Changes to a minibinder against an actinomycete anti-anti-sigma regulatory factor

The starting design was an 83-residue minibinder that sat with two helices, a strand and nearby loops against an anti-anti-sigma regulatory factor from Actinomycetes. All structures and outcomes described here were computed from a structural model, and none was verified by measurement.

Target sequence: MADPLTLTTASPDPHAVSIGVRGDLDHATADELLEAATAVLAAGRADTGRSADSGPGDAAGLRDLRLDCSGLGLCDSSGLAALLVIRRRAGAAGVRLHLDHRGAGLDRLLDLTGTLEHLTGEPASPPGGTRDAEGARSG

Starting design: SRRRLELYKRFQKKPYVLAANSKEGFEELKEFFKGRPVAIYDYKEDTIKVYDKDGNEVYSEKMSIEEGFEIAEKLVEELRKKQ

On the binder's first helix, R4 paired with target D3, D24 and D26, L5 and Y8 lay against target L74, and F11 reached target D76, S77, L109 and T113. The strand placed L18 on target S77 and hydrogen-bonded to target S77 and S78 through the backbone of A19. On the second helix, E24 and E28 formed salt bridges with target R89 and R88, while L29, F32 and F33 supplied nonpolar packing. Binder loop residues N21 and Y43 met target H27. Each variant was made from, and compared with, the best design so far, called the reference.

Variant 1 combined F11H and E28I. Binder F11 had rested on target D76, S77, L109 and T113, and E28 on target L84, V85 and R88. For this binder, the pair was predicted to hinder binding. H11 made no lasting contact, I28 kept the packing without the salt bridge, and binder L5 left target L74. Losing either the phenyl ring's packing or the charge pair could explain the result.

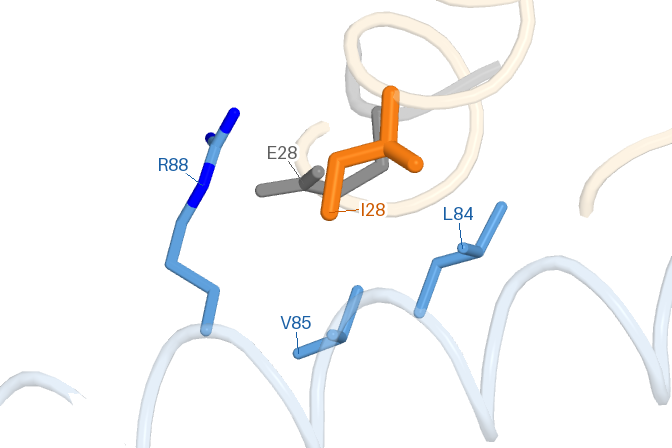
E28I beside target L84, V85 and R88, with the old side chain in gray, the new one in orange and target residues in blue. Here and below, any dashes link polar atoms that lie close in one sampled model; the text follows the consensus of the predictions, so the two can differ.

Variant 2 carried N21Q and F33S. Binder N21 had hydrogen-bonded to target D31 and the backbone of target H27, and F33 had touched target T113. Our calculations indicated that these changes disfavored complex formation with the target. No reliable placement of the binder emerged, so there were no new contacts to read. The longer amide may have overshot its partners, or serine may have offered too little nonpolar surface.

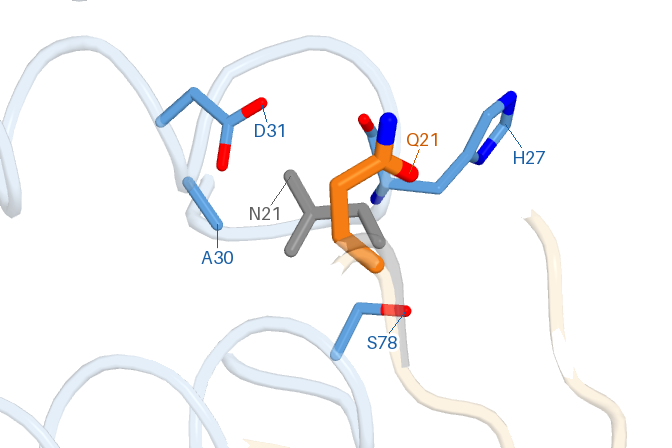
N21Q with target H27, A30, D31 and S78.

Variant 3 introduced Y16W and E24D. Binder Y16 had made no consistent contact, while E24 had lain on target V85 and paired with target R89. The binder was predicted to be tighter than the reference, and both changes were carried forward. Binder D24 kept the same partners with a shorter side chain, W16 also lacked a steady partner, and L5 lost target L74. The contacts did not explain the gain.

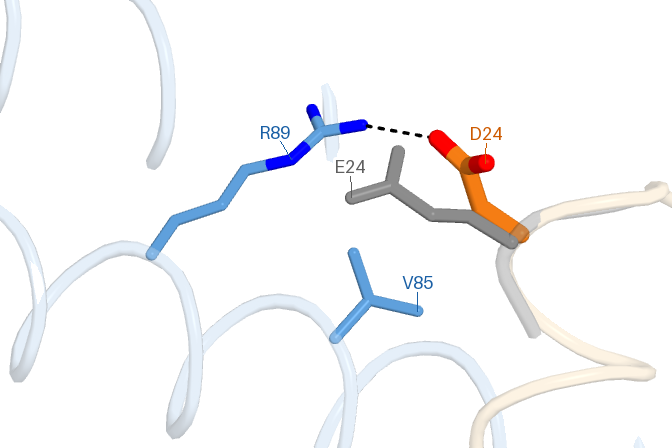
E24D with target V85 and R89.

Variant 4 paired L18N with F32S. Binder L18 had covered target S77, and F32 had lain against target L84, G114, T115 and H118. For this binder, the changes were expected to hinder binding severely. The model could not place the variant with confidence. Both changes replaced nonpolar side chains with small polar ones, which probably removed packing, though their shares could not be separated.

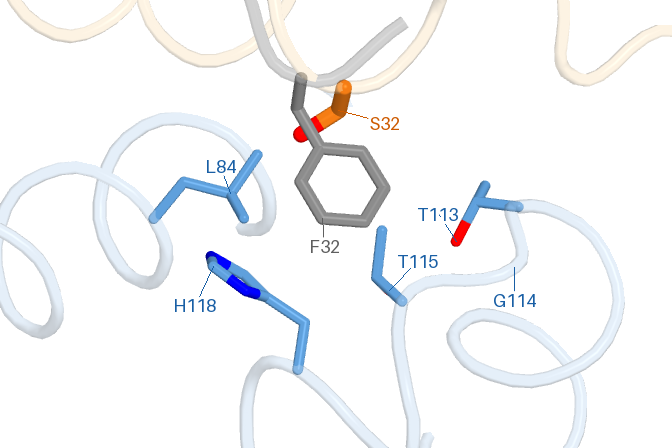
F32S among target L84, G114, T115 and H118.

Variant 5 made N21H and Y43V. Both old residues had leaned on target H27, and N21 had also bonded to its backbone. Our calculations indicated that the pair strongly disfavored complex formation. H21 moved to target A30 and D31, hydrogen-bonding to the latter, V43 only grazed target S78, and binder Y8 gained a hydrogen bond to the backbone of target G105. The new bonds apparently did not make up for leaving target H27 uncovered.

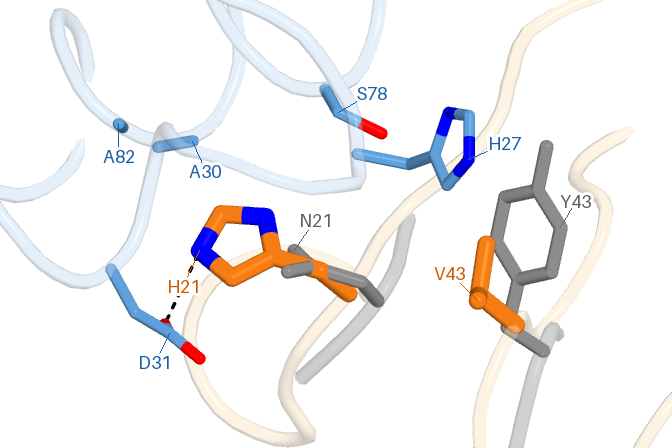
N21H and Y43V with target H27, A30, D31 and S78.

Variant 6 brought in L18M and S22N. Binder L18 had rested on target S77, and S22 had no regular partner. The modelled binder came out tighter than the reference, and both changes were kept. M18 stayed on target S77, N22 hydrogen-bonded to target D31, and binder N21 gained a hydrogen bond to target S78. A better-connected polar loop was a plausible cause, although flexible methionine may also have fitted better.

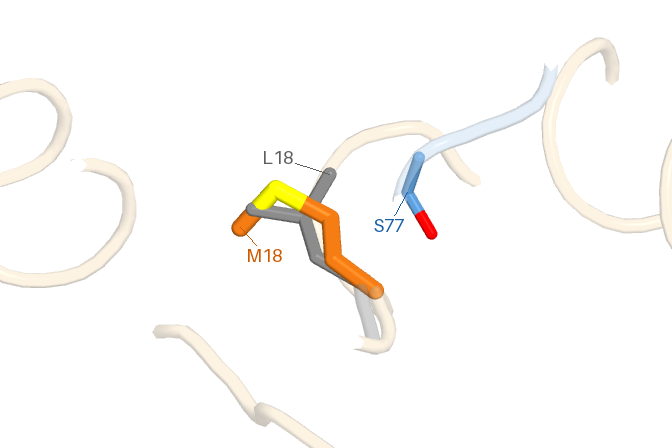
L18M against target S77.

Variant 7 combined P15L and F32P. Binder P15 had brushed target L112 and T113, while F32 had packed against target L84, G114, T115 and H118. For this binder, the combination was predicted to hinder binding greatly. It gave no dependable bound structure. Proline lacks the backbone hydrogen that a helix uses for bonding, so it may have distorted the second helix as well as removing the ring.

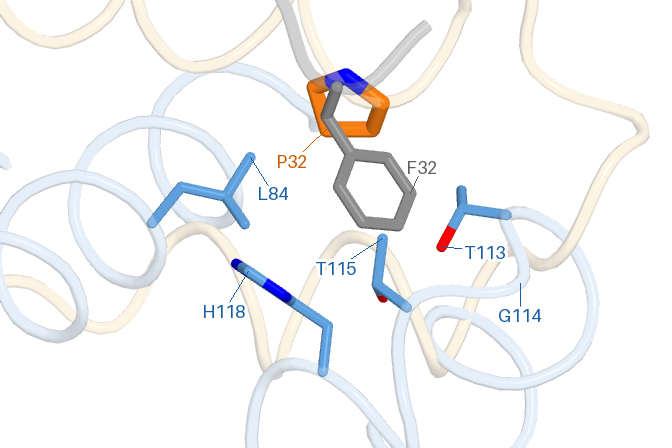
F32P, laid onto the earlier design's pose, near target L84, G114, T115 and H118.

Variant 8 carried Q12F and L29I. Binder Q12 had only skimmed target R108 and L112, and L29 had sat on target L80 and A81. Our calculations indicated that these changes weighed heavily against complex formation. F12 packed against target R108, L109 and L112, whereas I29 kept target A81 but lost L80. Isoleucine branches near the backbone and may have fitted this spot poorly, or the new ring may have been too bulky despite its contacts.

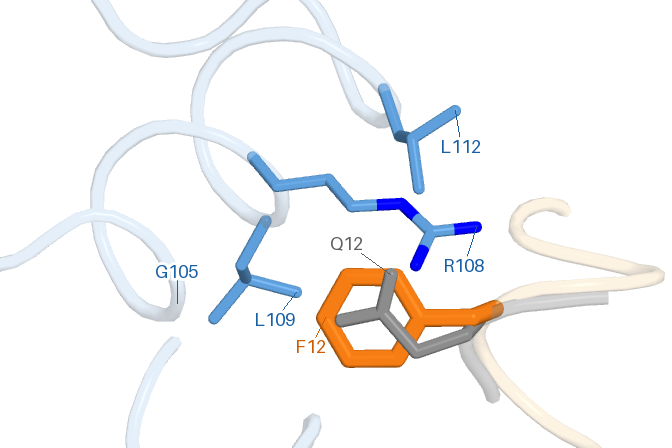
Q12F with target R108, L109 and L112.

Variant 9 introduced Y8M and M18Y. Binder Y8 had covered target L74 and C75, and M18 had touched target S77. The binder was predicted to be far looser than the reference. Its position on the target was left uncertain. Methionine may have been a poor substitute for a flat ring at position 8, or a rigid ring at position 18 may have crowded the strand.

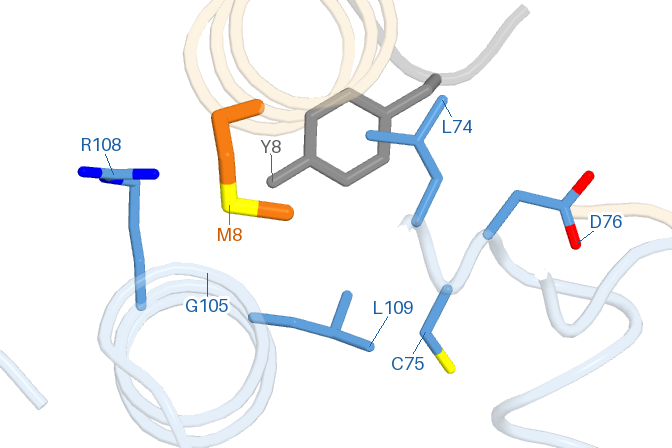
Y8M, laid onto the earlier design's pose, near target L74, C75 and D76.

Variant 10 made D24H and L29K. Binder D24 had met target V85 and R89, and L29 had met target L80 and A81. For this binder, the pair was computed to hinder binding sharply. No trustworthy arrangement of the complex was found. Histidine removed the negative charge facing target R89, and lysine brought a charge to a nonpolar patch, so either could have been responsible.

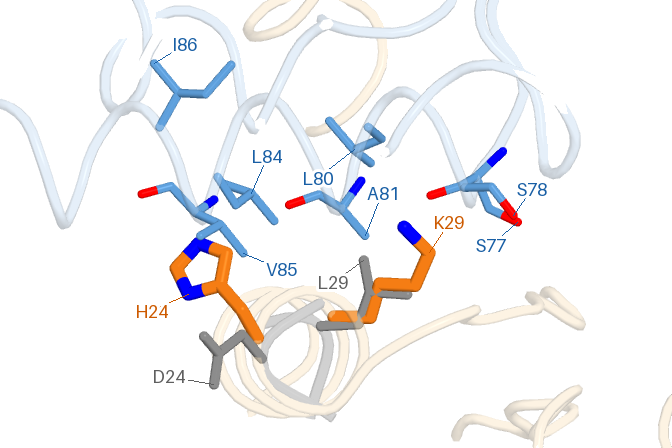
L29K and D24H, laid onto the earlier design's pose, near target L80, A81, L84 and V85.

Variant 11 paired Y8R with M18F. Binder Y8 had lain across target L74 and C75, and M18 on target S77. Our calculations indicated that the changes made complex formation much less favorable. R8 held only target L74, while F18 reached target S77 and L80. Binder F11 lost target D76, and A19 lost its backbone bond to target S78. The ring at position 18 may have pushed the strand away, but both aromatic trials there also removed Y8, leaving the cause open.

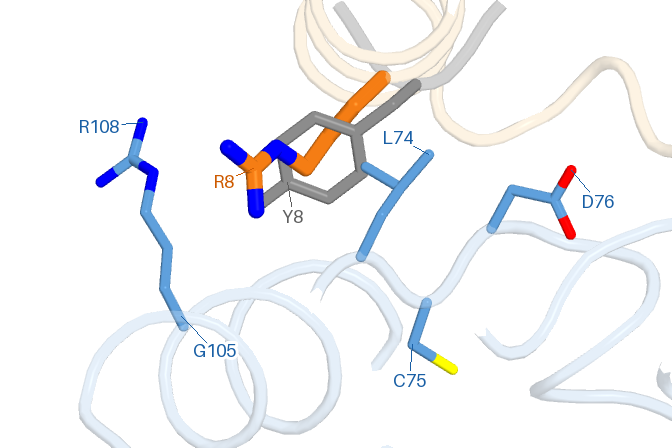
Y8R with target L74, C75 and D76.

Variant 12 combined Q12W and A19L. Binder Q12 had lightly touched target R108 and L112, and the A19 backbone had bonded to target S77 and S78. The binder was expected to be much looser than the reference. The model gave no convincing placement. With the strand so close to the target, there was perhaps no room for leucine, and tryptophan may have added crowding of its own.

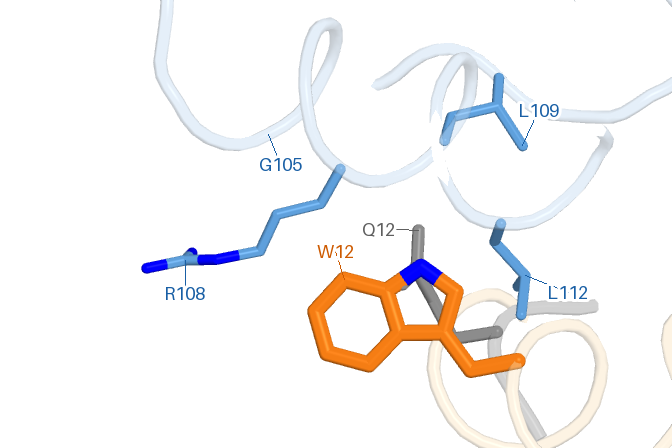
Q12W with target R108, L109 and L112.

Variant 13 carried L5Y and Q12L. Binder L5 had made only glancing contact with target L74, as had Q12 with target R108 and L112. For this binder, the pair was predicted to help binding, and the variant became the reference. Y5 settled on target L74 and L12 on target L112, although binder R4 lost its salt bridge to target D24. Firmer nonpolar packing at one or both positions probably outweighed that loss.

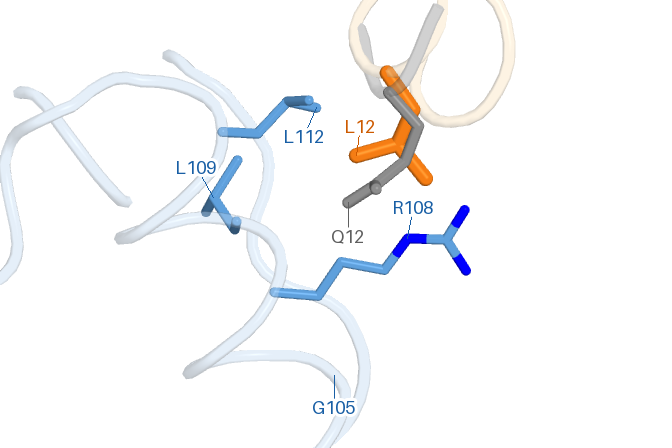
Q12L with target R108, L109 and L112.

Variant 14 introduced Y5F and F32I. Binder Y5 had rested on target L74, and F32 on target L84, G114, T115 and H118. Our calculations indicated that the pair was roughly neutral toward complex formation, so the reference stayed. F5 kept target L74, and I32 kept target L84 and T115. Binder L29 gained target S77, while F33 lost target T113. This suggested that neither the hydroxyl at position 5 nor the ring at position 32 was essential if nonpolar bulk remained.

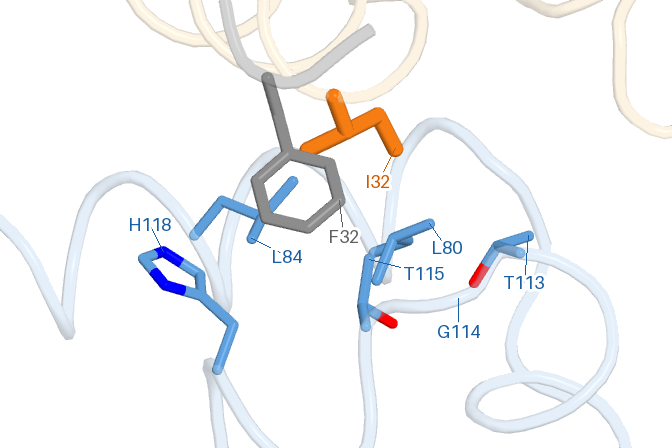
F32I among target L84, G114, T115 and H118.

Variant 15 made R4T and Y43N. Binder R4 had lain against target D26, and Y43 against target H27. The computed binder was far looser than the reference. T4 touched target D24, D26 and L74 and hydrogen-bonded to D26, while N43 bonded to target S78. Binder L12 gained target L109, and Y8 lost target D76. As in variant 5, new hydrogen bonds seemed a poor exchange for the ring on target H27, though the lost positive charge may also have mattered.

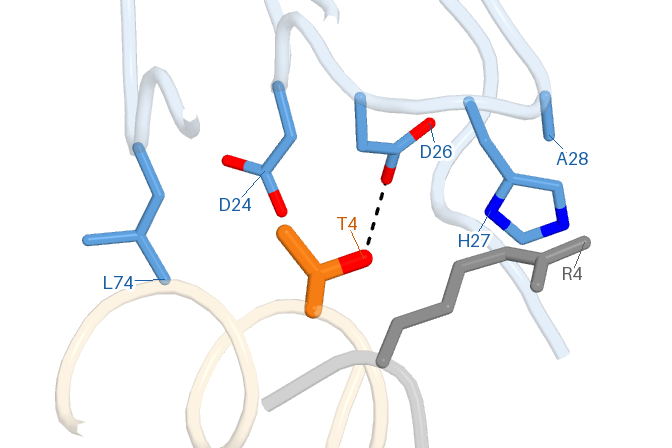
R4T with target D24, D26 and L74.

Variant 16 combined L12W and D24W. Binder L12 had touched target L112, and binder D24 had met target V85 and R89. For this binder, the tryptophans were predicted to hinder binding badly. The variant could not be positioned reliably. Excess bulk at either site and the loss of the acid facing target R89 were both plausible causes.

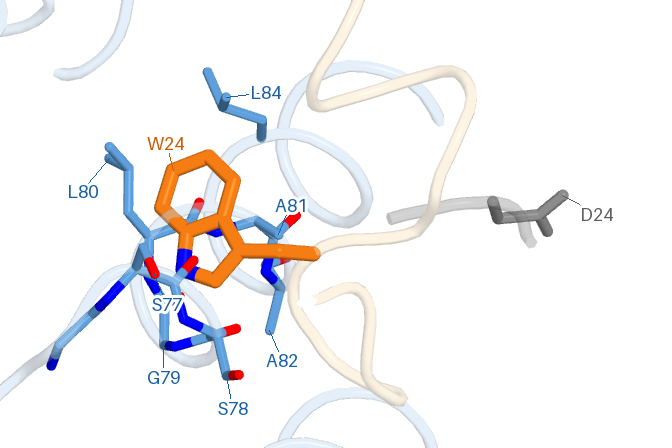
D24W, laid onto the earlier design's pose, near target L80, A81, A82 and L84.

Variant 17 paired R4K with Y43L, where the old residues had contacted target D26 and H27 respectively. Our calculations indicated that the pair disfavored complex formation. K4 formed salt bridges with target D24 and D26, L43 stayed on target H27, and the binder A19 backbone gained a hydrogen bond to target S78. However, binder N21 lost its contact with target D31 and its bond to target S78. Leucine may have supported that neighboring loop less well than tyrosine did.

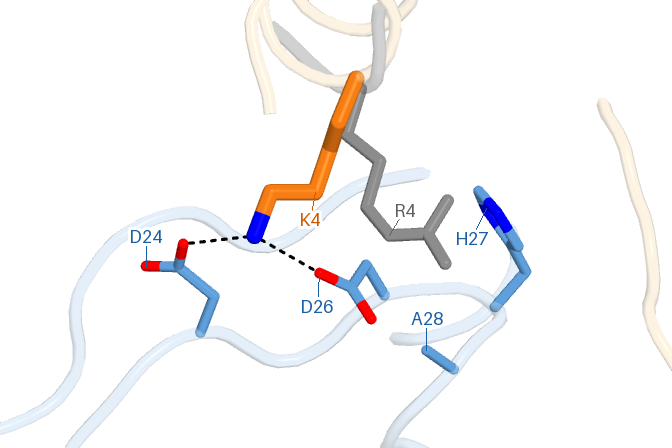
R4K with target D24, D26 and H27.

Variant 18 carried F11V and E31Q. Binder F11 had spanned target D76, S77, L109 and T113, while E31 had no stable contact. The binder was predicted to be much looser than the reference. V11 reached only target L109, and Q31 hydrogen-bonded to target R88. Binder Y5 lost target L74, and Y8 lost target C75 and D76. Together with variant 1, this suggested that F11 helped seat the whole first helix.

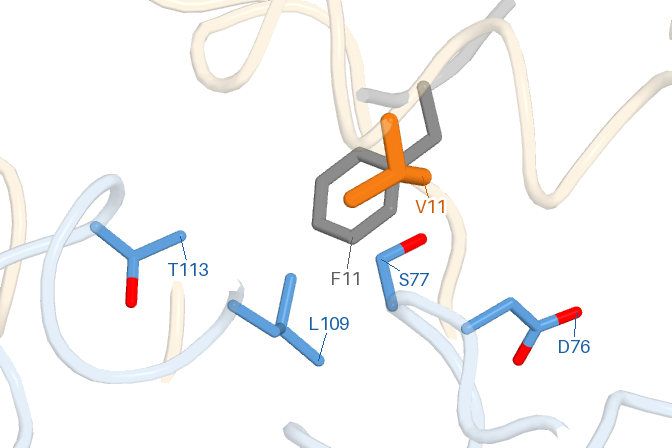
F11V with target D76, S77, L109 and T113.

The best design overall was variant 13, which carried L5Y, Q12L, Y16W, L18M, S22N and E24D. It was predicted to bind far better than the starting design, with a confidently modelled interface in which W16 also touched target T113.

Final design: SRRRYELYKRFLKKPWVMAANNKDGFEELKEFFKGRPVAIYDYKEDTIKVYDKDGNEVYSEKMSIEEGFEIAEKLVEELRKKQ

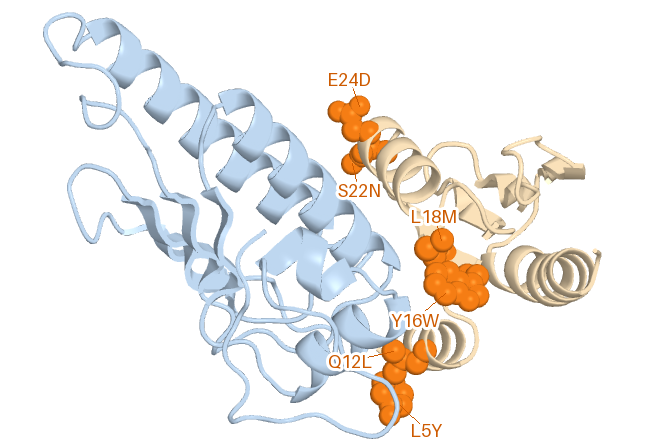
The whole final complex, with the target in pale blue, the binder in pale orange and side chains that differ from the start as orange spheres.

Because changes came in pairs, the preferences at single positions remained inferences. The predictions favored aromatic rings at binder positions 5, 8 and 11 along target L74 to S77, leucine at 12 on target L112, and tyrosine at 43 on target H27. In the binder's strand and following loop, they favored methionine at 18, a small residue at 19 with its backbone bonded to target S77 and S78, and asparagines at 21 and 22 near target H27 and D31. On the second helix, they favored acids at 24 and 28 facing target R89 and R88, leucine at 29 on target L80 and A81, and sizable nonpolar side chains at 32 and 33. They went against variants with aromatic rings at binder position 12 or 18, isoleucine or lysine at 29, or serine or proline at 32, and against those that gave up F11 or Y43, even when new hydrogen bonds appeared.